Mutating an antibody Fv against Chromobox-like protein 3

The target is Chromobox-like protein 3 from Ascaridoidea: MDDVEGFDRGLEPQEIVGAMRSNDGEVKMLIKWKGCEEHDAVHAKLANERCPQLVIKFYEQRLQRNSCTRA

The starting Fv, numbered sequentially along its heavy (H:) and light (L:) chains: VH: EVQLQQSGPGLVKPSQTLSLTCAISGDTKNPILYNLNWIRQSPSRGLEWLGRTYYDSGWYNDYAVSVKSRITINPDTSKNQFSLQLNSVTPEDTAVYYCARANEMVLPDYESYVIEVWGQGTMVTVSS VL: QAVVTQPASVSGSPGQSITISCTGTSSDVGRYGARSWYQQHPGKAPKLIIYEVSFRASGISYRFSGSKSGNTASLTISGLQAEDEANYYCSSNADGYSFGGGTKVTVL

All structures and outcomes here are computed predictions, untested by experiment.

The first step is H:L107M in CDR-H3, and predicted binding improves. Either residue hydrogen-bonds through its backbone to R62 (target residues carry no prefix), but neighboring H:V106 now rests against A19. Flexible methionine may help the loop settle. This design becomes the baseline.

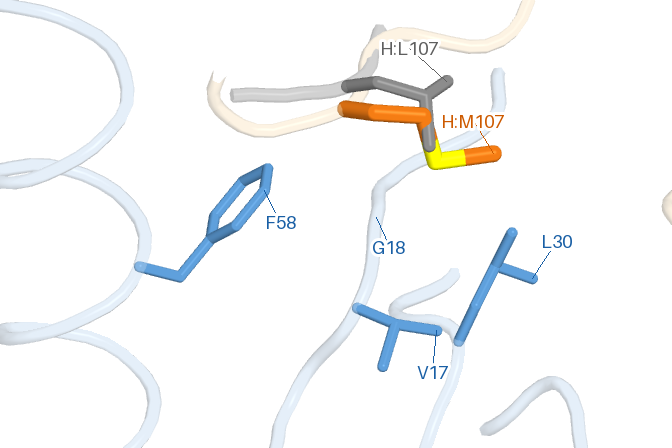
H:L107M near V17, G18, L30 and F58, with the old side chain gray, the new one orange and target residues blue. The close-ups each come from a single predicted structure, whose polar contacts are dashed; the description keeps to bonds found in a majority of the models.

Next come H:L33S, H:N103D and H:Y110H, and computed binding goes down. The aspartate hydrogen-bonds to the backbone of N23, the serine only grazes R21, as leucine did, and the histidine has no lasting partner. New CDR-H3 contacts apparently fail to offset H:Y34 letting go of R21 and S22, and H:V106 losing its packing against A19.

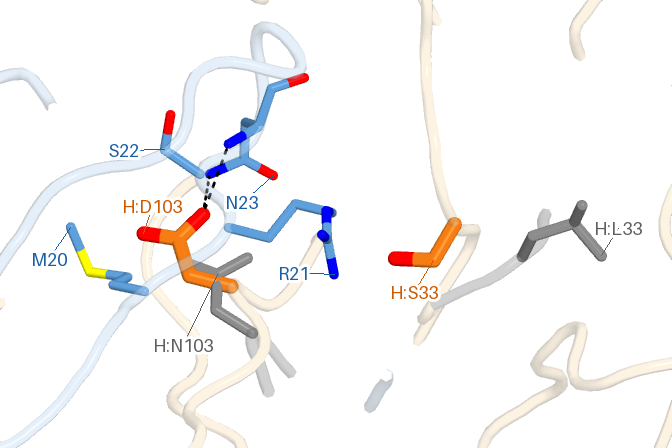
H:N103D and H:L33S beside M20, R21, S22 and N23.

With H:V106L and H:P108V, the design is expected to be a stronger binder. H:L106 keeps the backbone hydrogen bond to A19. H:V108 retains proline's contacts with F58 and Q61, and adds both packing and a backbone hydrogen bond with V17. Proline has no amide hydrogen to donate, so replacing it plausibly extends the loop's pairing with the target strand, although the two mutations are not tested separately. Both enter the baseline.

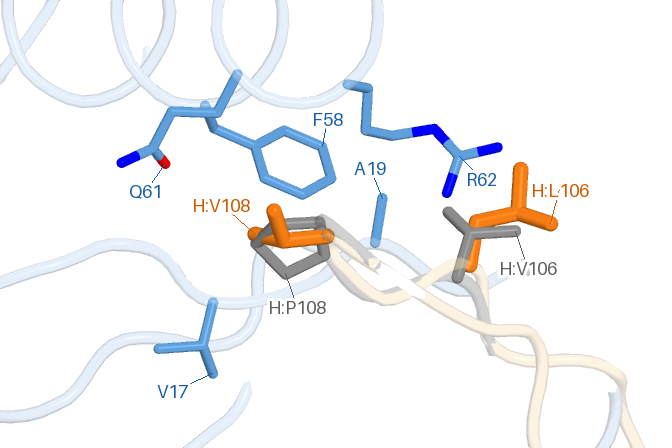
H:P108V and H:V106L with V17, A19, F58, Q61 and R62.

H:M105I leaves predicted binding essentially unchanged. Both hydrophobic side chains lie against M20, so either seems adequate, even though H:N103 loses its hydrogen bond to N23 and H:M107 parts from G18 and L30. The baseline keeps methionine.

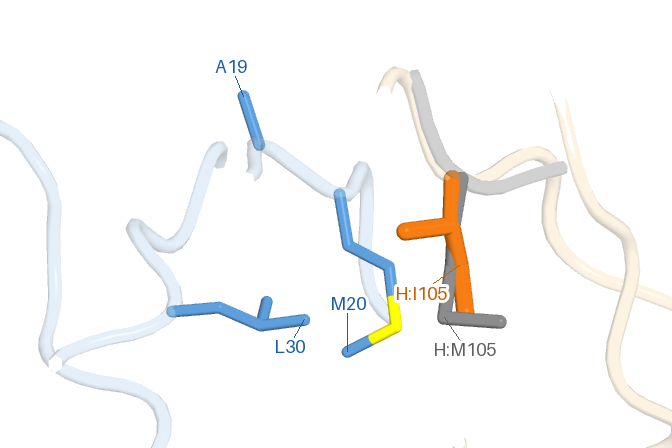
H:M105I beside A19, M20 and L30.

Combining H:Y113R, L:S54A and L:S58Q reduces predicted binding. Heavy position 113 has no stable target contact either way. In CDR-L2, L:A54 still touches H39 but lacks serine's side-chain and backbone hydrogen bonds to it, and L:Q58 gives up a hydrogen bond to D3. H:E111 also loses its salt bridges. These polar losses may contribute, but no one mutation can be blamed.

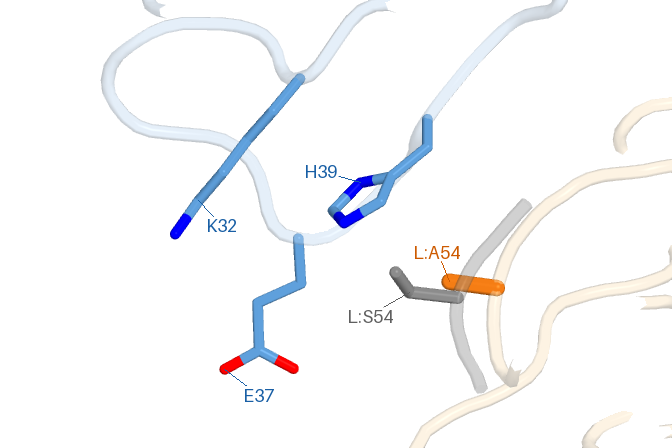
L:S54A with K32, E37 and H39.

H:V108Y gives what is expected to be a weaker binder. Tyrosine preserves the backbone bond to V17 and reaches R65 with a new hydrogen bond, but abandons valine's packing against V17 and F58. This hydrophobic spot appears to suit a compact side chain better than a long aromatic one.

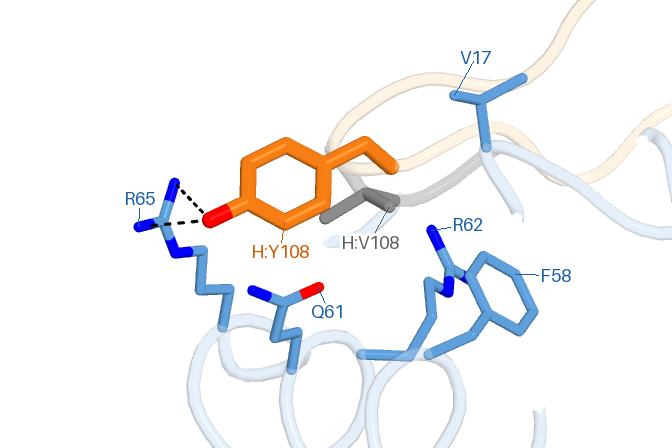
H:V108Y among V17, F58, Q61, R62 and R65.

The next step pairs H:Y110S with H:V117N, and computed binding falls. Serine trades the ring's contact with T69 for a backbone hydrogen bond to R62, while heavy position 117 remains at the fringe of N23. Hydrogen bonds from H:N103 and H:E116 to N23 disappear. Either the lost ring or a disturbed loop base could be responsible.

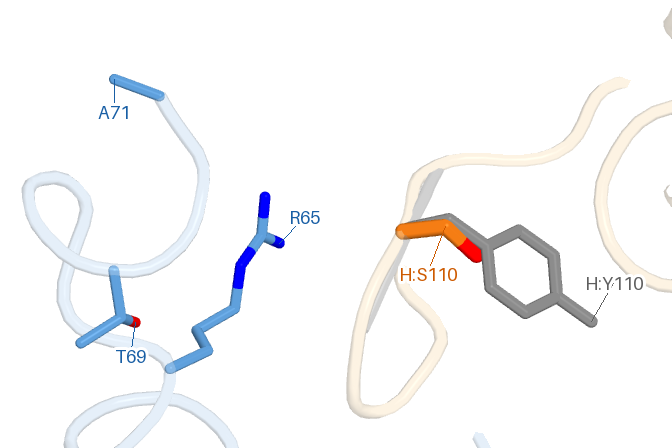
H:Y110S near R65, T69 and A71.

When H:M105I is joined by H:E111T, predicted binding holds level. Isoleucine again covers M20, while the short, neutral threonine cannot make glutamate's salt bridges to R62 and R65. Since H:M105I alone is neutral too, those bridges seem dispensable, perhaps because water competes for the charges. Neither mutation is kept.

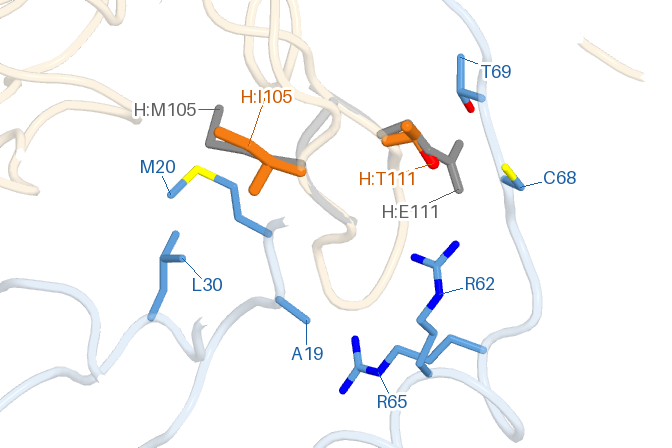
H:E111T and H:M105I with target residues including M20, L30, R62 and R65.

L:N93S, in CDR-L3, makes no appreciable difference to computed binding. Neither polar side chain engages the target steadily, and the baseline stands.

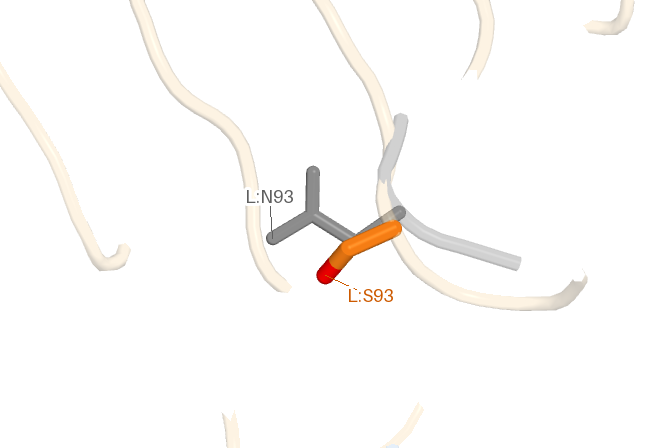
L:N93S, with no target residue near enough to draw.

With H:N103Q, H:M105F and H:Y110W, predicted binding is reduced. Glutamine keeps the hydrogen bond to the R21 backbone but not the one to N23, and tryptophan leaves T69. Phenylalanine contacts both M20 and L30, while L:Y51 loses M20 and H:M107 loses L30. The larger ring may simply displace its neighbors, though its effect is not isolated.

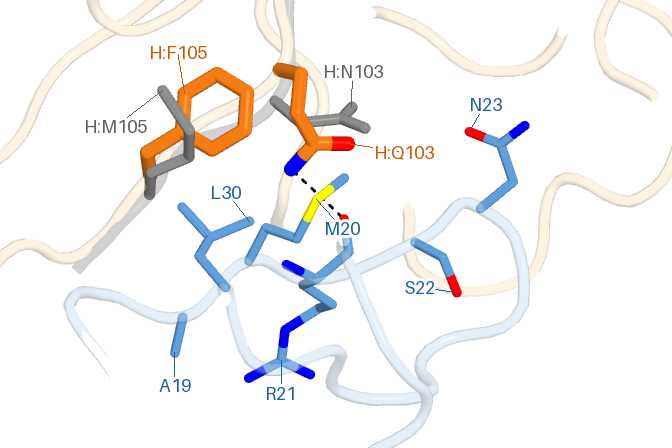
H:N103Q and H:M105F beside A19 through N23 and L30.

H:V108P, H:D109N and H:Y110K together send computed binding sharply down. Proline still meets F58 but forfeits the backbone bond to V17 and the packing against V17 and Q61. Asparagine only skims R65, and lysine loses tyrosine's contact with T69. The loop also becomes more positive near R62 and R65, which may compound the broken strand pairing.

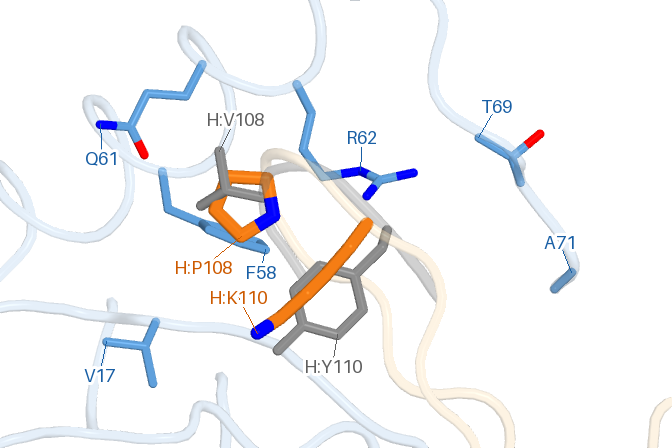
H:V108P and H:Y110K with V17, F58, Q61, R62, T69 and A71.

After L:R31G in CDR-L1, predicted binding is about the same. Arginine only brushes T69, R70 and A71 at the target's tail, so removing it presumably sacrifices little. The mutation is not carried forward.

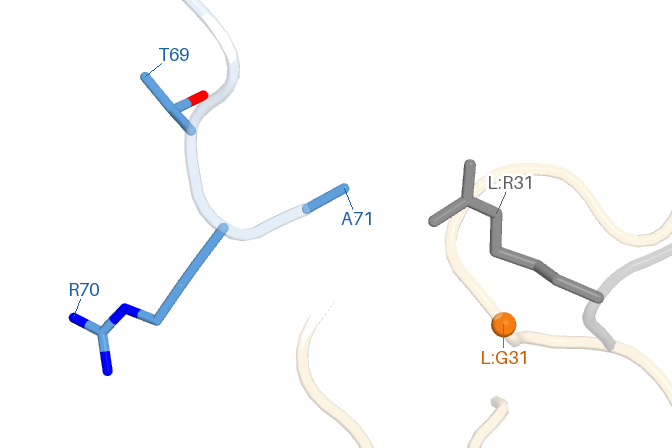
L:R31G near T69, R70 and A71.

Pairing H:I32E with H:E116M leaves computed binding where it was. Heavy position 32 has no settled contact before or after. Methionine exchanges glutamate's hydrogen bond to N23 for nonpolar contact with M20, so either the trade is even or neither interaction matters much. The baseline is retained.

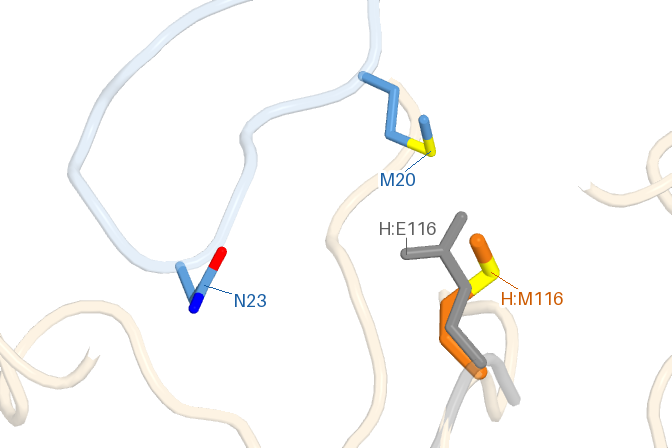
H:E116M with M20 and N23.

The design carrying H:N103H, L:Y32V and L:F55N is expected to bind more weakly. Histidine preserves the hydrogen bonds to R21 and N23, and L:Y32 has only a glancing contact with R70 to lose. L:F55, however, spreads across V17, L30, I31, K32, H39 and D40, whereas the small, polar asparagine reaches only H39. Uncovering this partly hydrophobic sheet is the likeliest cause, though the mutation is not tested alone.

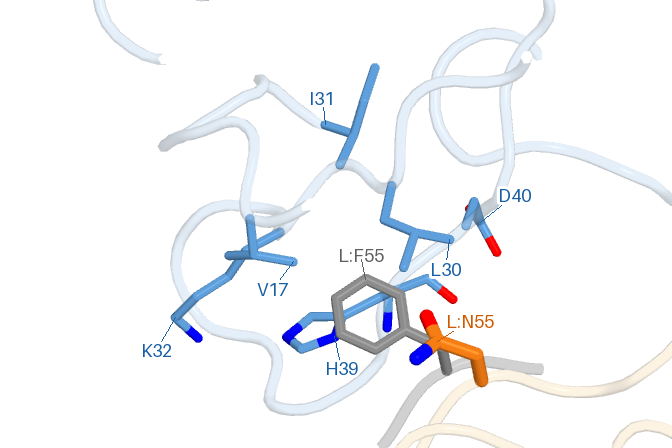
L:F55N against V17, L30, I31, K32, H39 and D40.

Another step brings H:N30Y, H:E104K and H:M105I, and computed binding goes up. In CDR-H1, tyrosine lies against R21 where asparagine had no regular partner, and aromatic rings are good companions for arginine. H:D27 gains a salt bridge to R21, and H:V2 a backbone hydrogen bond to N23. H:K104, like the glutamate, makes only marginal contact, and H:I105 stays on M20. As H:M105I is neutral alone, the gain probably involves one or both of the others. All three join the baseline.

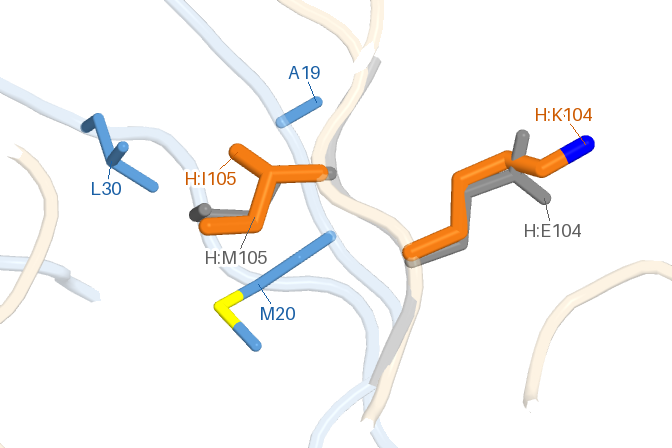
H:M105I and H:E104K beside A19, M20 and L30.

On its own, H:I32E leaves predicted binding unchanged. Neither residue holds on to the target, and the contacts that L:Y62 gains with V4 and E5 bring no evident benefit. Isoleucine stays.

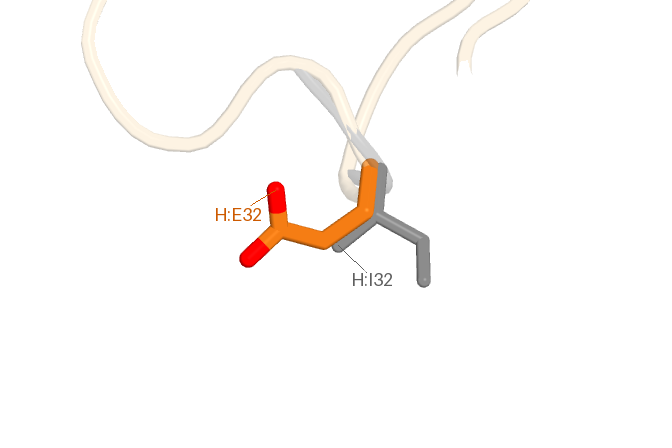
H:I32E, with no target residue within drawing range.

H:V108P with L:R31I lowers computed binding. Proline touches V17 and F58 but loses Q61 and, once again, the backbone bond to V17. L:I31 drops a faint contact with the target's tail, a loss that is harmless with glycine there, so suspicion falls mainly on the proline.

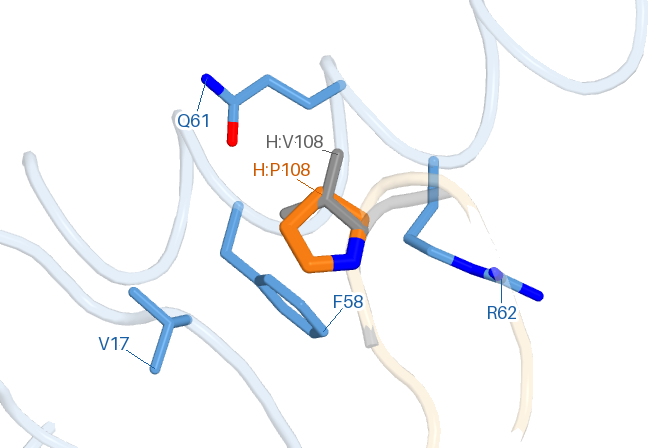
H:V108P with V17, F58, Q61 and R62.

The best design overall carries H:N30Y, H:E104K, H:M105I, H:V106L, H:L107M and H:P108V, and is expected to be a much stronger binder than the start: VH: EVQLQQSGPGLVKPSQTLSLTCAISGDTKYPILYNLNWIRQSPSRGLEWLGRTYYDSGWYNDYAVSVKSRITINPDTSKNQFSLQLNSVTPEDTAVYYCARANKILMVDYESYVIEVWGQGTMVTVSS VL: QAVVTQPASVSGSPGQSITISCTGTSSDVGRYGARSWYQQHPGKAPKLIIYEVSFRASGISYRFSGSKSGNTASLTISGLQAEDEANYYCSSNADGYSFGGGTKVTVL

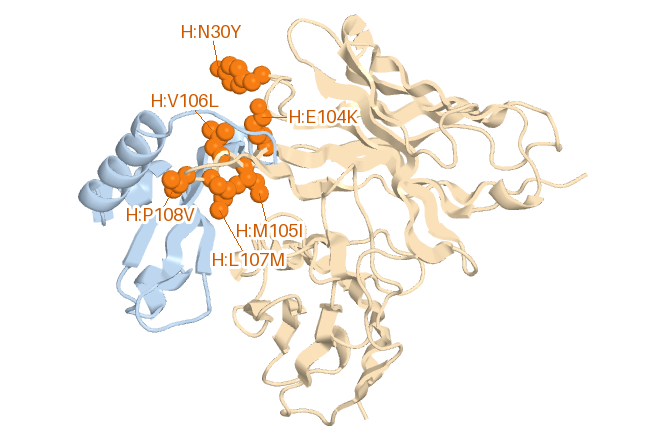
The final complex, with the target pale blue, the binder pale orange and side chains that differ from the start as orange spheres.

Against this target, the predictions favor a hydrophobic CDR-H3 stretch whose backbone pairs with A19 and V17 through heavy positions 106 and 108. Along that stretch, isoleucine or methionine suits 105 against M20, methionine is preferred to leucine at 107, and 108 does best with compact valine, which offers an amide hydrogen and fits against V17, F58 and Q61. On the light chain, the favored designs keep aromatic L:F55 across the sheet, L:Y51 by M20 and L30, and the hydroxyl of L:S54 at H39. In CDR-H1, aromatic H:Y30 and acidic H:D27 appear to suit R21.

The predictions argue against proline or tyrosine at heavy position 108 and, less certainly, against added positive charge at 109 and 110. Every combination replacing H:N103 or H:Y110 also lowers computed binding, although neither is changed alone. The salt bridges of H:E111 and the peripheral residues H:I32, L:R31 and L:N93 seem to matter little.